Nanobody edits against a putative TIGR02293 family antitoxin

The surface covered by this nanobody was a patch of helices and loops, mixing hydrophobic side chains, charged groups and exposed backbone. It belonged to a putative toxin-antitoxin system antitoxin component of the TIGR02293 family. All structures and changes in binding described here were computed, not measured.

Target sequence: MSMATIARKTVAQFVPSSSIAKAARIQPGRSLGLKRMELPTLLKVITSGLRWSAVESFLQESGFTQLQLAQYLGIPVRTLARRKEAGGLDENESERLLRLSEIYDAALDLFAGDKADAREWLLSPVRGLNNSRPIDYARTDYGAREVRNLIGRLEHGVFS

Starting nanobody: QVQLVESGGGLVQPGGSLRLSCAASGFTIPPYSVNWYRQVPGQGLEWVTSIKDDGTTRYADSVKGRFTVSRDNPKSTVSLQMNSLKPEDTGVYYCMALTFDGVWEYHWGQGTQVTVSS

Predicted complex (target, then binder):
């Protein structure tokens, strides 16, 4: 195996699935404790707001603290505590938590199921992200996409 | 300069054994973990096993009970003992070192070919 072979990007090209692939069921981030569901149902769940039980599942599964989650969501920790009394998150908070849960799942797979390692990776600087923390990148769609791209490169043996 | 060099690959009959080695040099701190991946012809990279600096090991379901990863810190090597090899284990095996010194970083070896066939 030459170095040129390793450096060459043999990308698993995204090939769009059949244009008739309707009604696909989607697995929301596993750490949320939600079942697979159709896209319209997921959109309703997000616009209505994730229930507090999904937040509890995420905290329990990931080991993030409420303070860390509140910082990610961009709200004071006391506001997050009030969401528990209100029964759930608002739409924007729910989209952000869904995004974080999906990034956590990807990190969990990268660390072969080690929850503590996945969490610490998300909370620590990574050279492939300009020495930024993945959780900070994940606050926006573009940043989260970069985190998922990095994880994909690591899983497919592409360096950088 | 950091380097990982895999060795020990070769041709073996089904049911046979091979022992791969991953020799690390140039690291200023010991890797947090060393992982084995394999590239199966026509498919993507597949995680096989990992060993952390504390000795904790994990295995893909497809290799549990047949493969054993071990670490020799004085020699800066990680070994992969592969028993009861099957044709589906054929591929190029890579080691990857994950380091953390305040920043996470990844280092890949160049790979070693394992071929399991009659």

Numbering runs sequentially along each chain and follows no antibody scheme. Each mutant was made from the baseline, the best design up to that point, and compared with it.

The first edit, R to P at position 58 in CDR2, decreased predicted affinity. The arginine had rested against target A112 and G113 and hydrogen bonded to the backbone of A112. Proline has neither that reach nor a hydrogen bond donor, which may explain the loss, but the mutant could not be placed reliably on the target, so its contacts remained unknown.

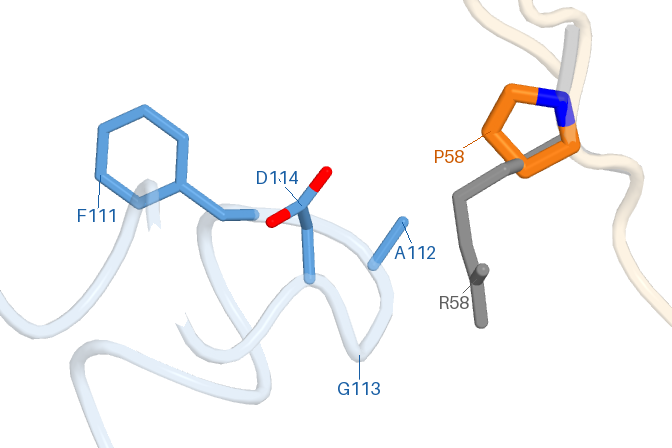
R to P at position 58, overlaid on the baseline pose near target F111, A112, G113 and D114, with the old side chain gray, the new one orange and target residues blue. The close-ups each come from a single predicted structure, whose polar contacts are dashed; the text follows the consensus of the predictions, so the two can differ.

Y to H at position 32 in CDR1 gave a better predicted binder. Like the tyrosine, the histidine lay against target D117 and hydrogen bonded to it. The pose shifted, however: binder W104 exchanged target S124 for F111, and binder W108 reached target L154. The smaller ring may have let these hydrophobic surfaces meet while preserving the polar contact. This mutant became the baseline.

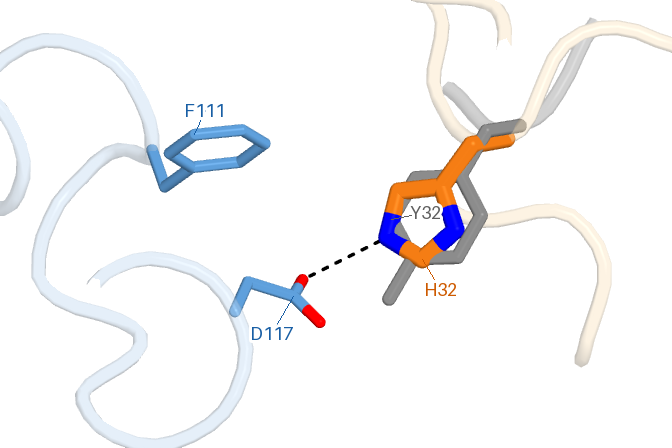
Y to H at position 32, beside target F111 and D117.

With V to P at position 103 in CDR3, the mutant scored below the baseline. Both residues touched target P125, V126 and R127, so the contacts did not explain the result. The pose moved, and proline's constrained backbone may have suited this stretch of the loop less well.

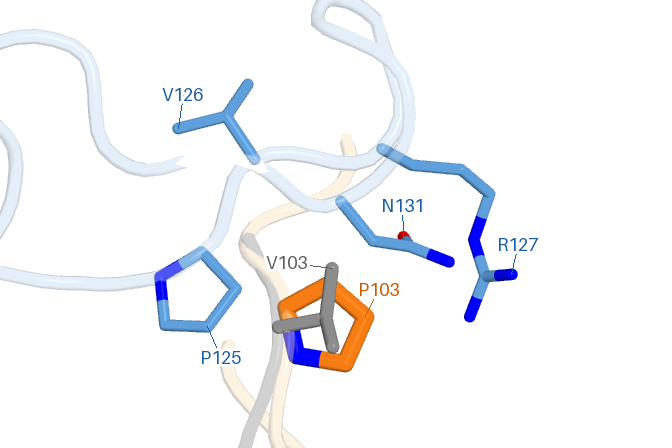
V to P at position 103, with target P125, V126, R127 and N131.

F to R at position 100 in CDR3 made a poorer predicted binder. The phenylalanine had leaned on target S124, whereas the arginine hydrogen bonded to it and formed a salt bridge with target E120. Other contacts appeared elsewhere, although binder W108 lost target L154. The new polar bonds may not have repaid the cost of stripping water from the charges and ordering a flexible side chain.

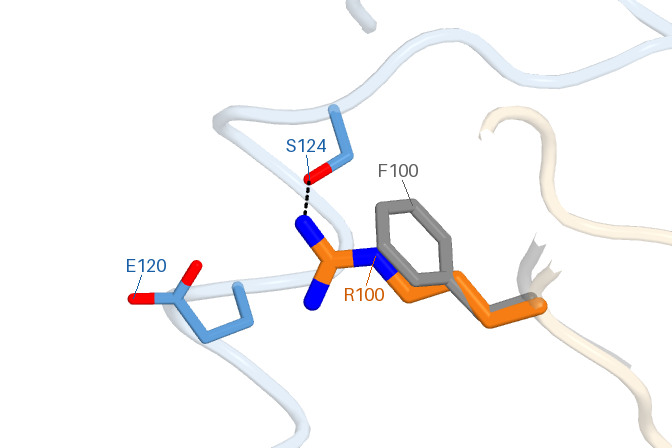
F to R at position 100, near target E120 and S124.

After G to N at position 102 in CDR3, predicted affinity decreased. Either residue only grazed target P125, leaving no direct contact to account for the difference. Since the pose shifted, one possibility is that the loop relied on backbone angles most easily adopted by glycine.

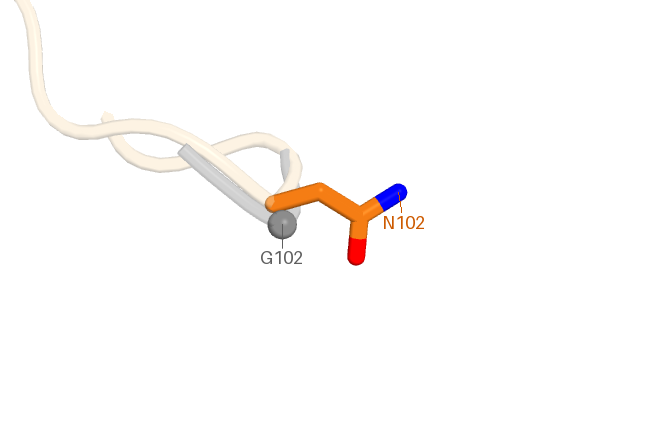
G to N at position 102, with no target residue near enough to be drawn.

S to R at position 33 in CDR1 increased predicted affinity greatly. The serine had made no lasting contact, but the arginine lay against target F111 and formed salt bridges with target D114 and D117. Binder N35 also gained a hydrogen bond to the backbone of target L110, and binder Y94 met target F159. Arginine probably suited this spot because it could cover an aromatic ring while delivering its charge to neighboring aspartates. R33 joined H32 in the baseline.

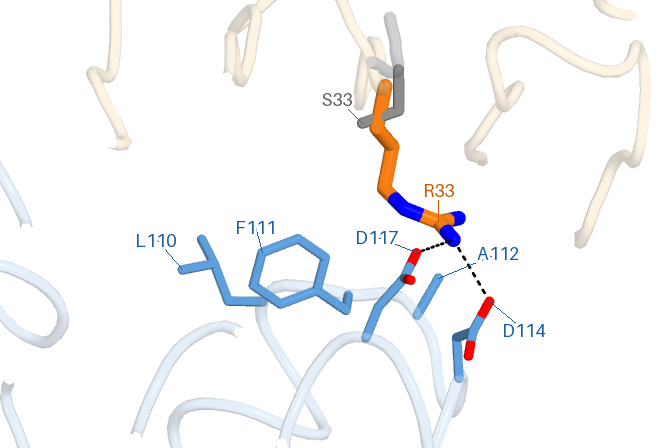
S to R at position 33, among target L110, F111, A112, D114 and D117.

The mutant carrying S to A at position 50 in CDR2 scored far below this baseline. The serine had only brushed target A112, and the alanine had no consistent partner, a difference too small to explain the drop. Some contacts formed elsewhere, but binder N35 lost its bond to target L110, and binder R58 and Y94 stopped packing against target A112 and F159, respectively. The hydroxyl may have helped organize the binder's own surface.

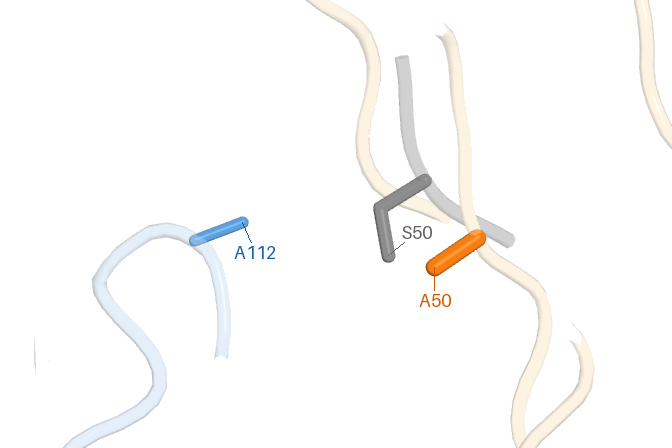
S to A at position 50, near target A112.

Y to M at position 106 in CDR3 produced a better predicted binder. In the baseline, the tyrosine touched target L150; the methionine kept that contact and added target L110. A flexible, nonpolar chain plausibly fitted between these helical leucines better than a rigid ring. The gain came even though binder Y94 and W108 lost target F159 and binder F100 lost target S124. M106 was carried forward with H32 and R33.

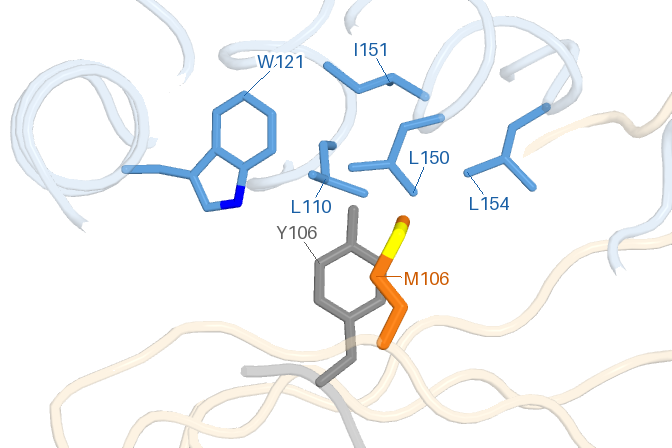
Y to M at position 106, with target L110, W121, L150, I151 and L154.

With L to S at position 98 in CDR3, predicted affinity decreased sharply. The leucine had nestled against target L110 and F111, while the serine scarcely reached F111. As the pose shifted, binder R33 also came off target F111 and binder N35 lost its bond to target L110. A small polar residue probably left this hydrophobic patch poorly covered.

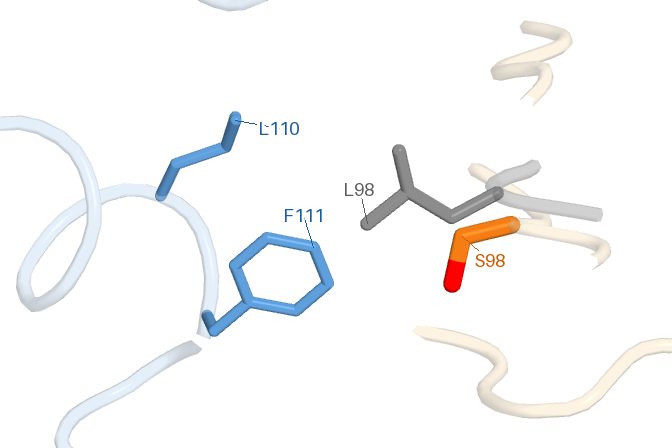
L to S at position 98, facing target L110 and F111.

L to I at position 98 left predicted affinity essentially unchanged. The isoleucine retained target L110 and F111, and in the adjusted pose binder H32 reached target F111 and binder W104 reached target S124. An aliphatic side chain of equal volume apparently served about as well, and the baseline kept its leucine.

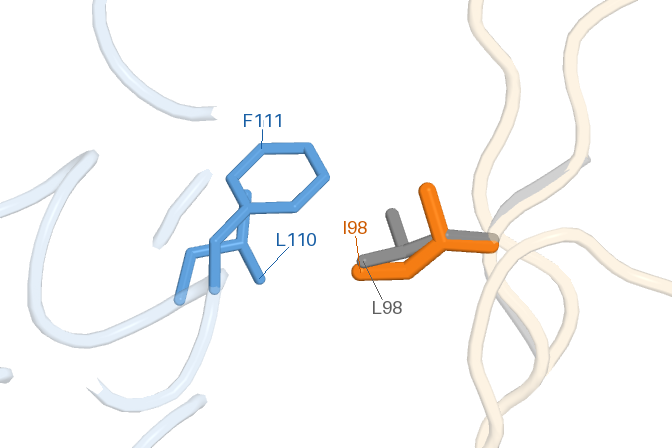
L to I at position 98, facing target L110 and F111.

W to L at position 104 in CDR3 yielded a much poorer predicted binder. The tryptophan had sat against target F111, W121 and V126, its backbone hydrogen bonded to the backbone of target P125 and R127. The leucine kept W121 and the P125 bond and picked up target S124, but lost F111, V126 and the R127 bond. The pose changed, and binder N35 and R58 lost their bonds to the target backbone. Leucine seemed too small to span this site.

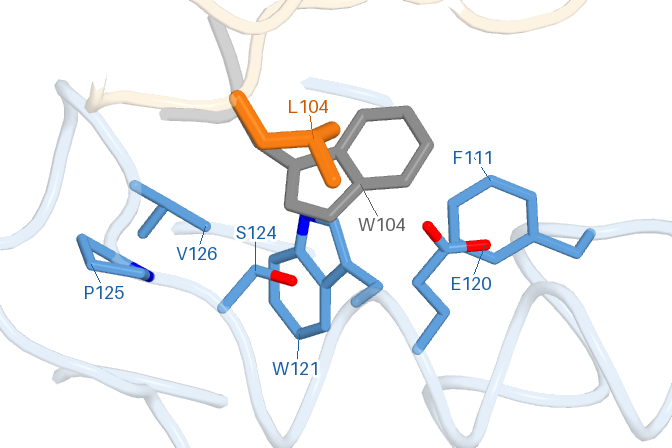
W to L at position 104, with target F111, W121, S124, P125 and V126.

The mutant with L to F at position 98 scored below the baseline. The phenylalanine still met target L110 and F111, and binder F100 regained target S124, so no missing contact explained the decrease. The accompanying shift in pose suggested that the larger, flat ring fitted less comfortably than an aliphatic chain.

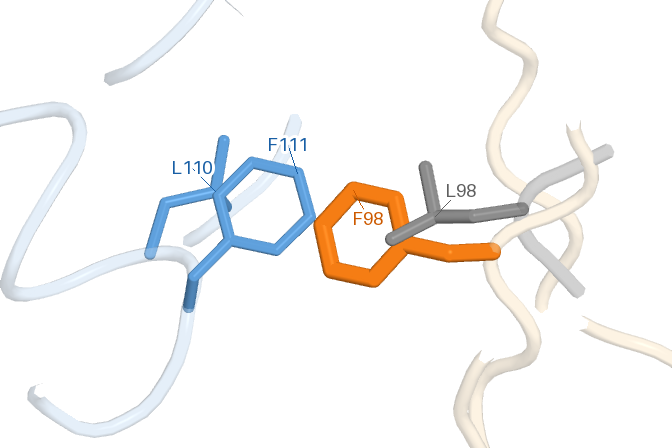
L to F at position 98, facing target L110 and F111.

W to Y at position 104 caused a large decrease in predicted affinity. The tyrosine preserved the backbone bonds to target P125 and R127 and the contact with W121, but touched S124 in place of F111 and V126. In the altered pose, binder L98 lost target L110 and binder R58 no longer rested on target A112. An aromatic ring and intact backbone pairing were apparently insufficient without the breadth of the indole.

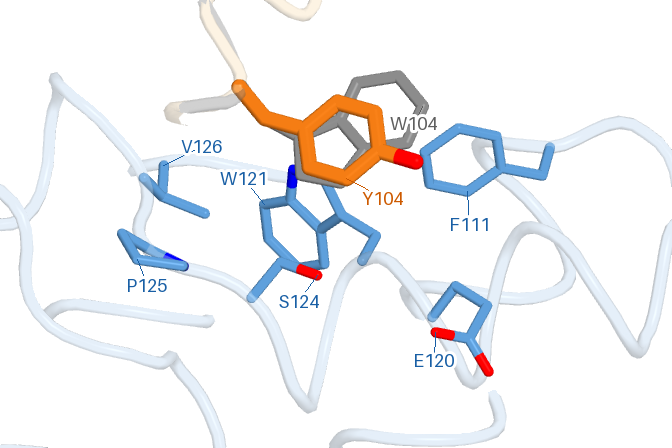
W to Y at position 104, with target F111, W121, S124, P125 and V126.

V to L at position 103 scored about level with the baseline. The leucine kept target P125, V126 and R127 and extended to N131, but touching this polar loop residue brought no evident benefit. The valine stayed.

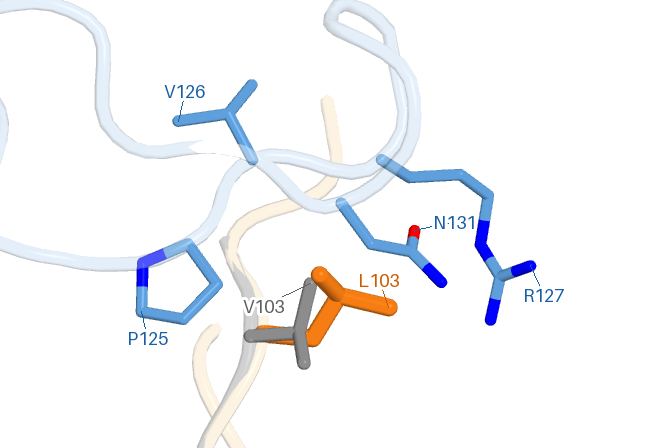
V to L at position 103, with target P125, V126, R127 and N131.

After W to Q at position 104, the mutant was a far poorer predicted binder. The glutamine maintained the backbone pairing, lay against target W121, S124 and V126, and added hydrogen bonds to the backbone of W121 and S124. Yet it missed target F111, the pose moved, and binder L98 lost target L110. Leucine, tyrosine and glutamine all gave up F111, suggesting that bridging it to W121 was central to the tryptophan's role.

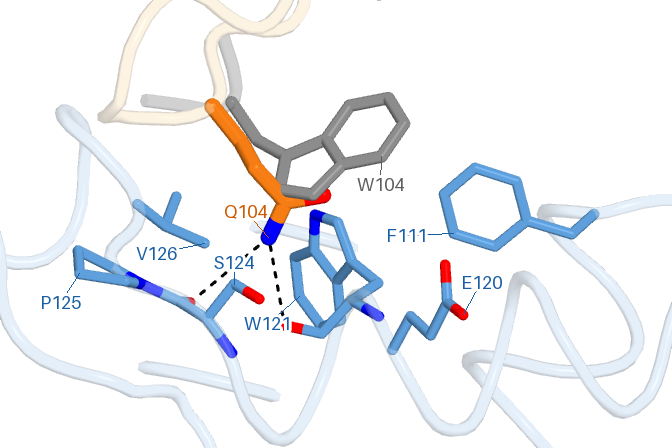
W to Q at position 104, with target F111, W121, S124, P125 and V126.

K to N at position 52 in CDR2 decreased predicted affinity steeply. The lysine had formed salt bridges with target D114 and D117, whereas the shorter, neutral asparagine hardly reached D114. The pose shifted, and binder N35 and L98 both lost target L110. The acidic patch appeared to need this positive charge even with binder R33 present.

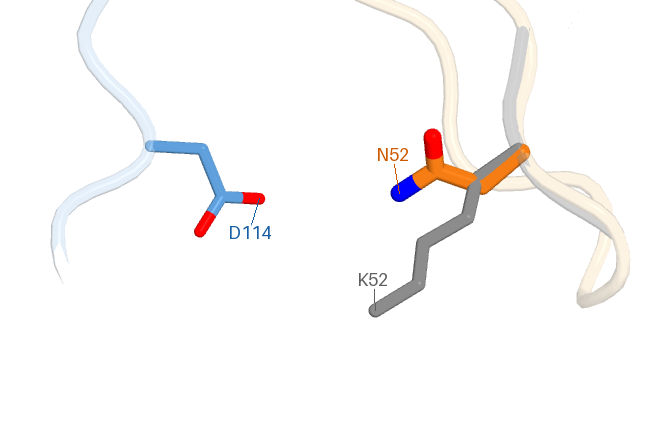
K to N at position 52 near target D114, with the old binder overlaid on the new pose.

The best design overall combined Y to H at position 32, S to R at position 33 and Y to M at position 106. It was a far better predicted binder than the starting nanobody, and its interface was modelled with confidence.

Final sequence: QVQLVESGGGLVQPGGSLRLSCAASGFTIPPHRVNWYRQVPGQGLEWVTSIKDDGTTRYADSVKGRFTVSRDNPKSTVSLQMNSLKPEDTGVYYCMALTFDGVWEMHWGQGTQVTVSS

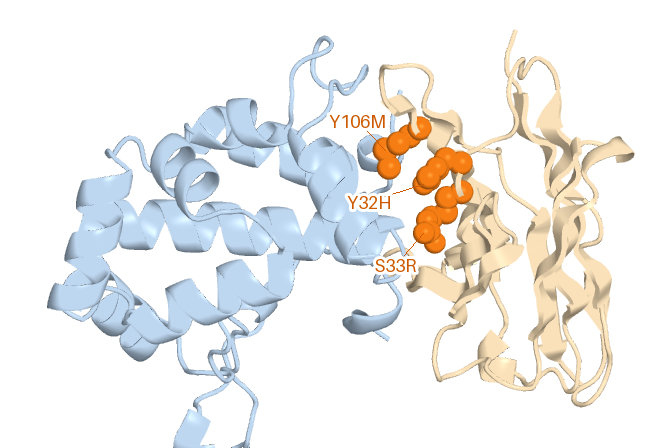
The whole final complex, with the target pale blue, the binder pale orange and side chains that differ from the start shown as orange spheres.

The predictions favored a binder that met the target's acidic patch with long, positive side chains, R33 and K52 against target D114 and D117, with H32 alongside. Over the target's hydrophobic surface, they favored tryptophan at binder position 104 spanning F111, W121 and V126, leucine or isoleucine at 98 on L110 and F111, and methionine at 106 against L110 and L150. Valine or leucine served at binder position 103, next to the backbone pairing with the target loop.

They disfavored shrinking binder W104, neutralizing K52, placing a small polar or aromatic residue at 98, arginine at 100, and proline at 58 or 103. Binder S50 and G102 were also best retained despite their minimal contact. On this target, added polar bonds did not by themselves raise predicted affinity, and the edits that raised it all brought new packing against hydrophobic side chains.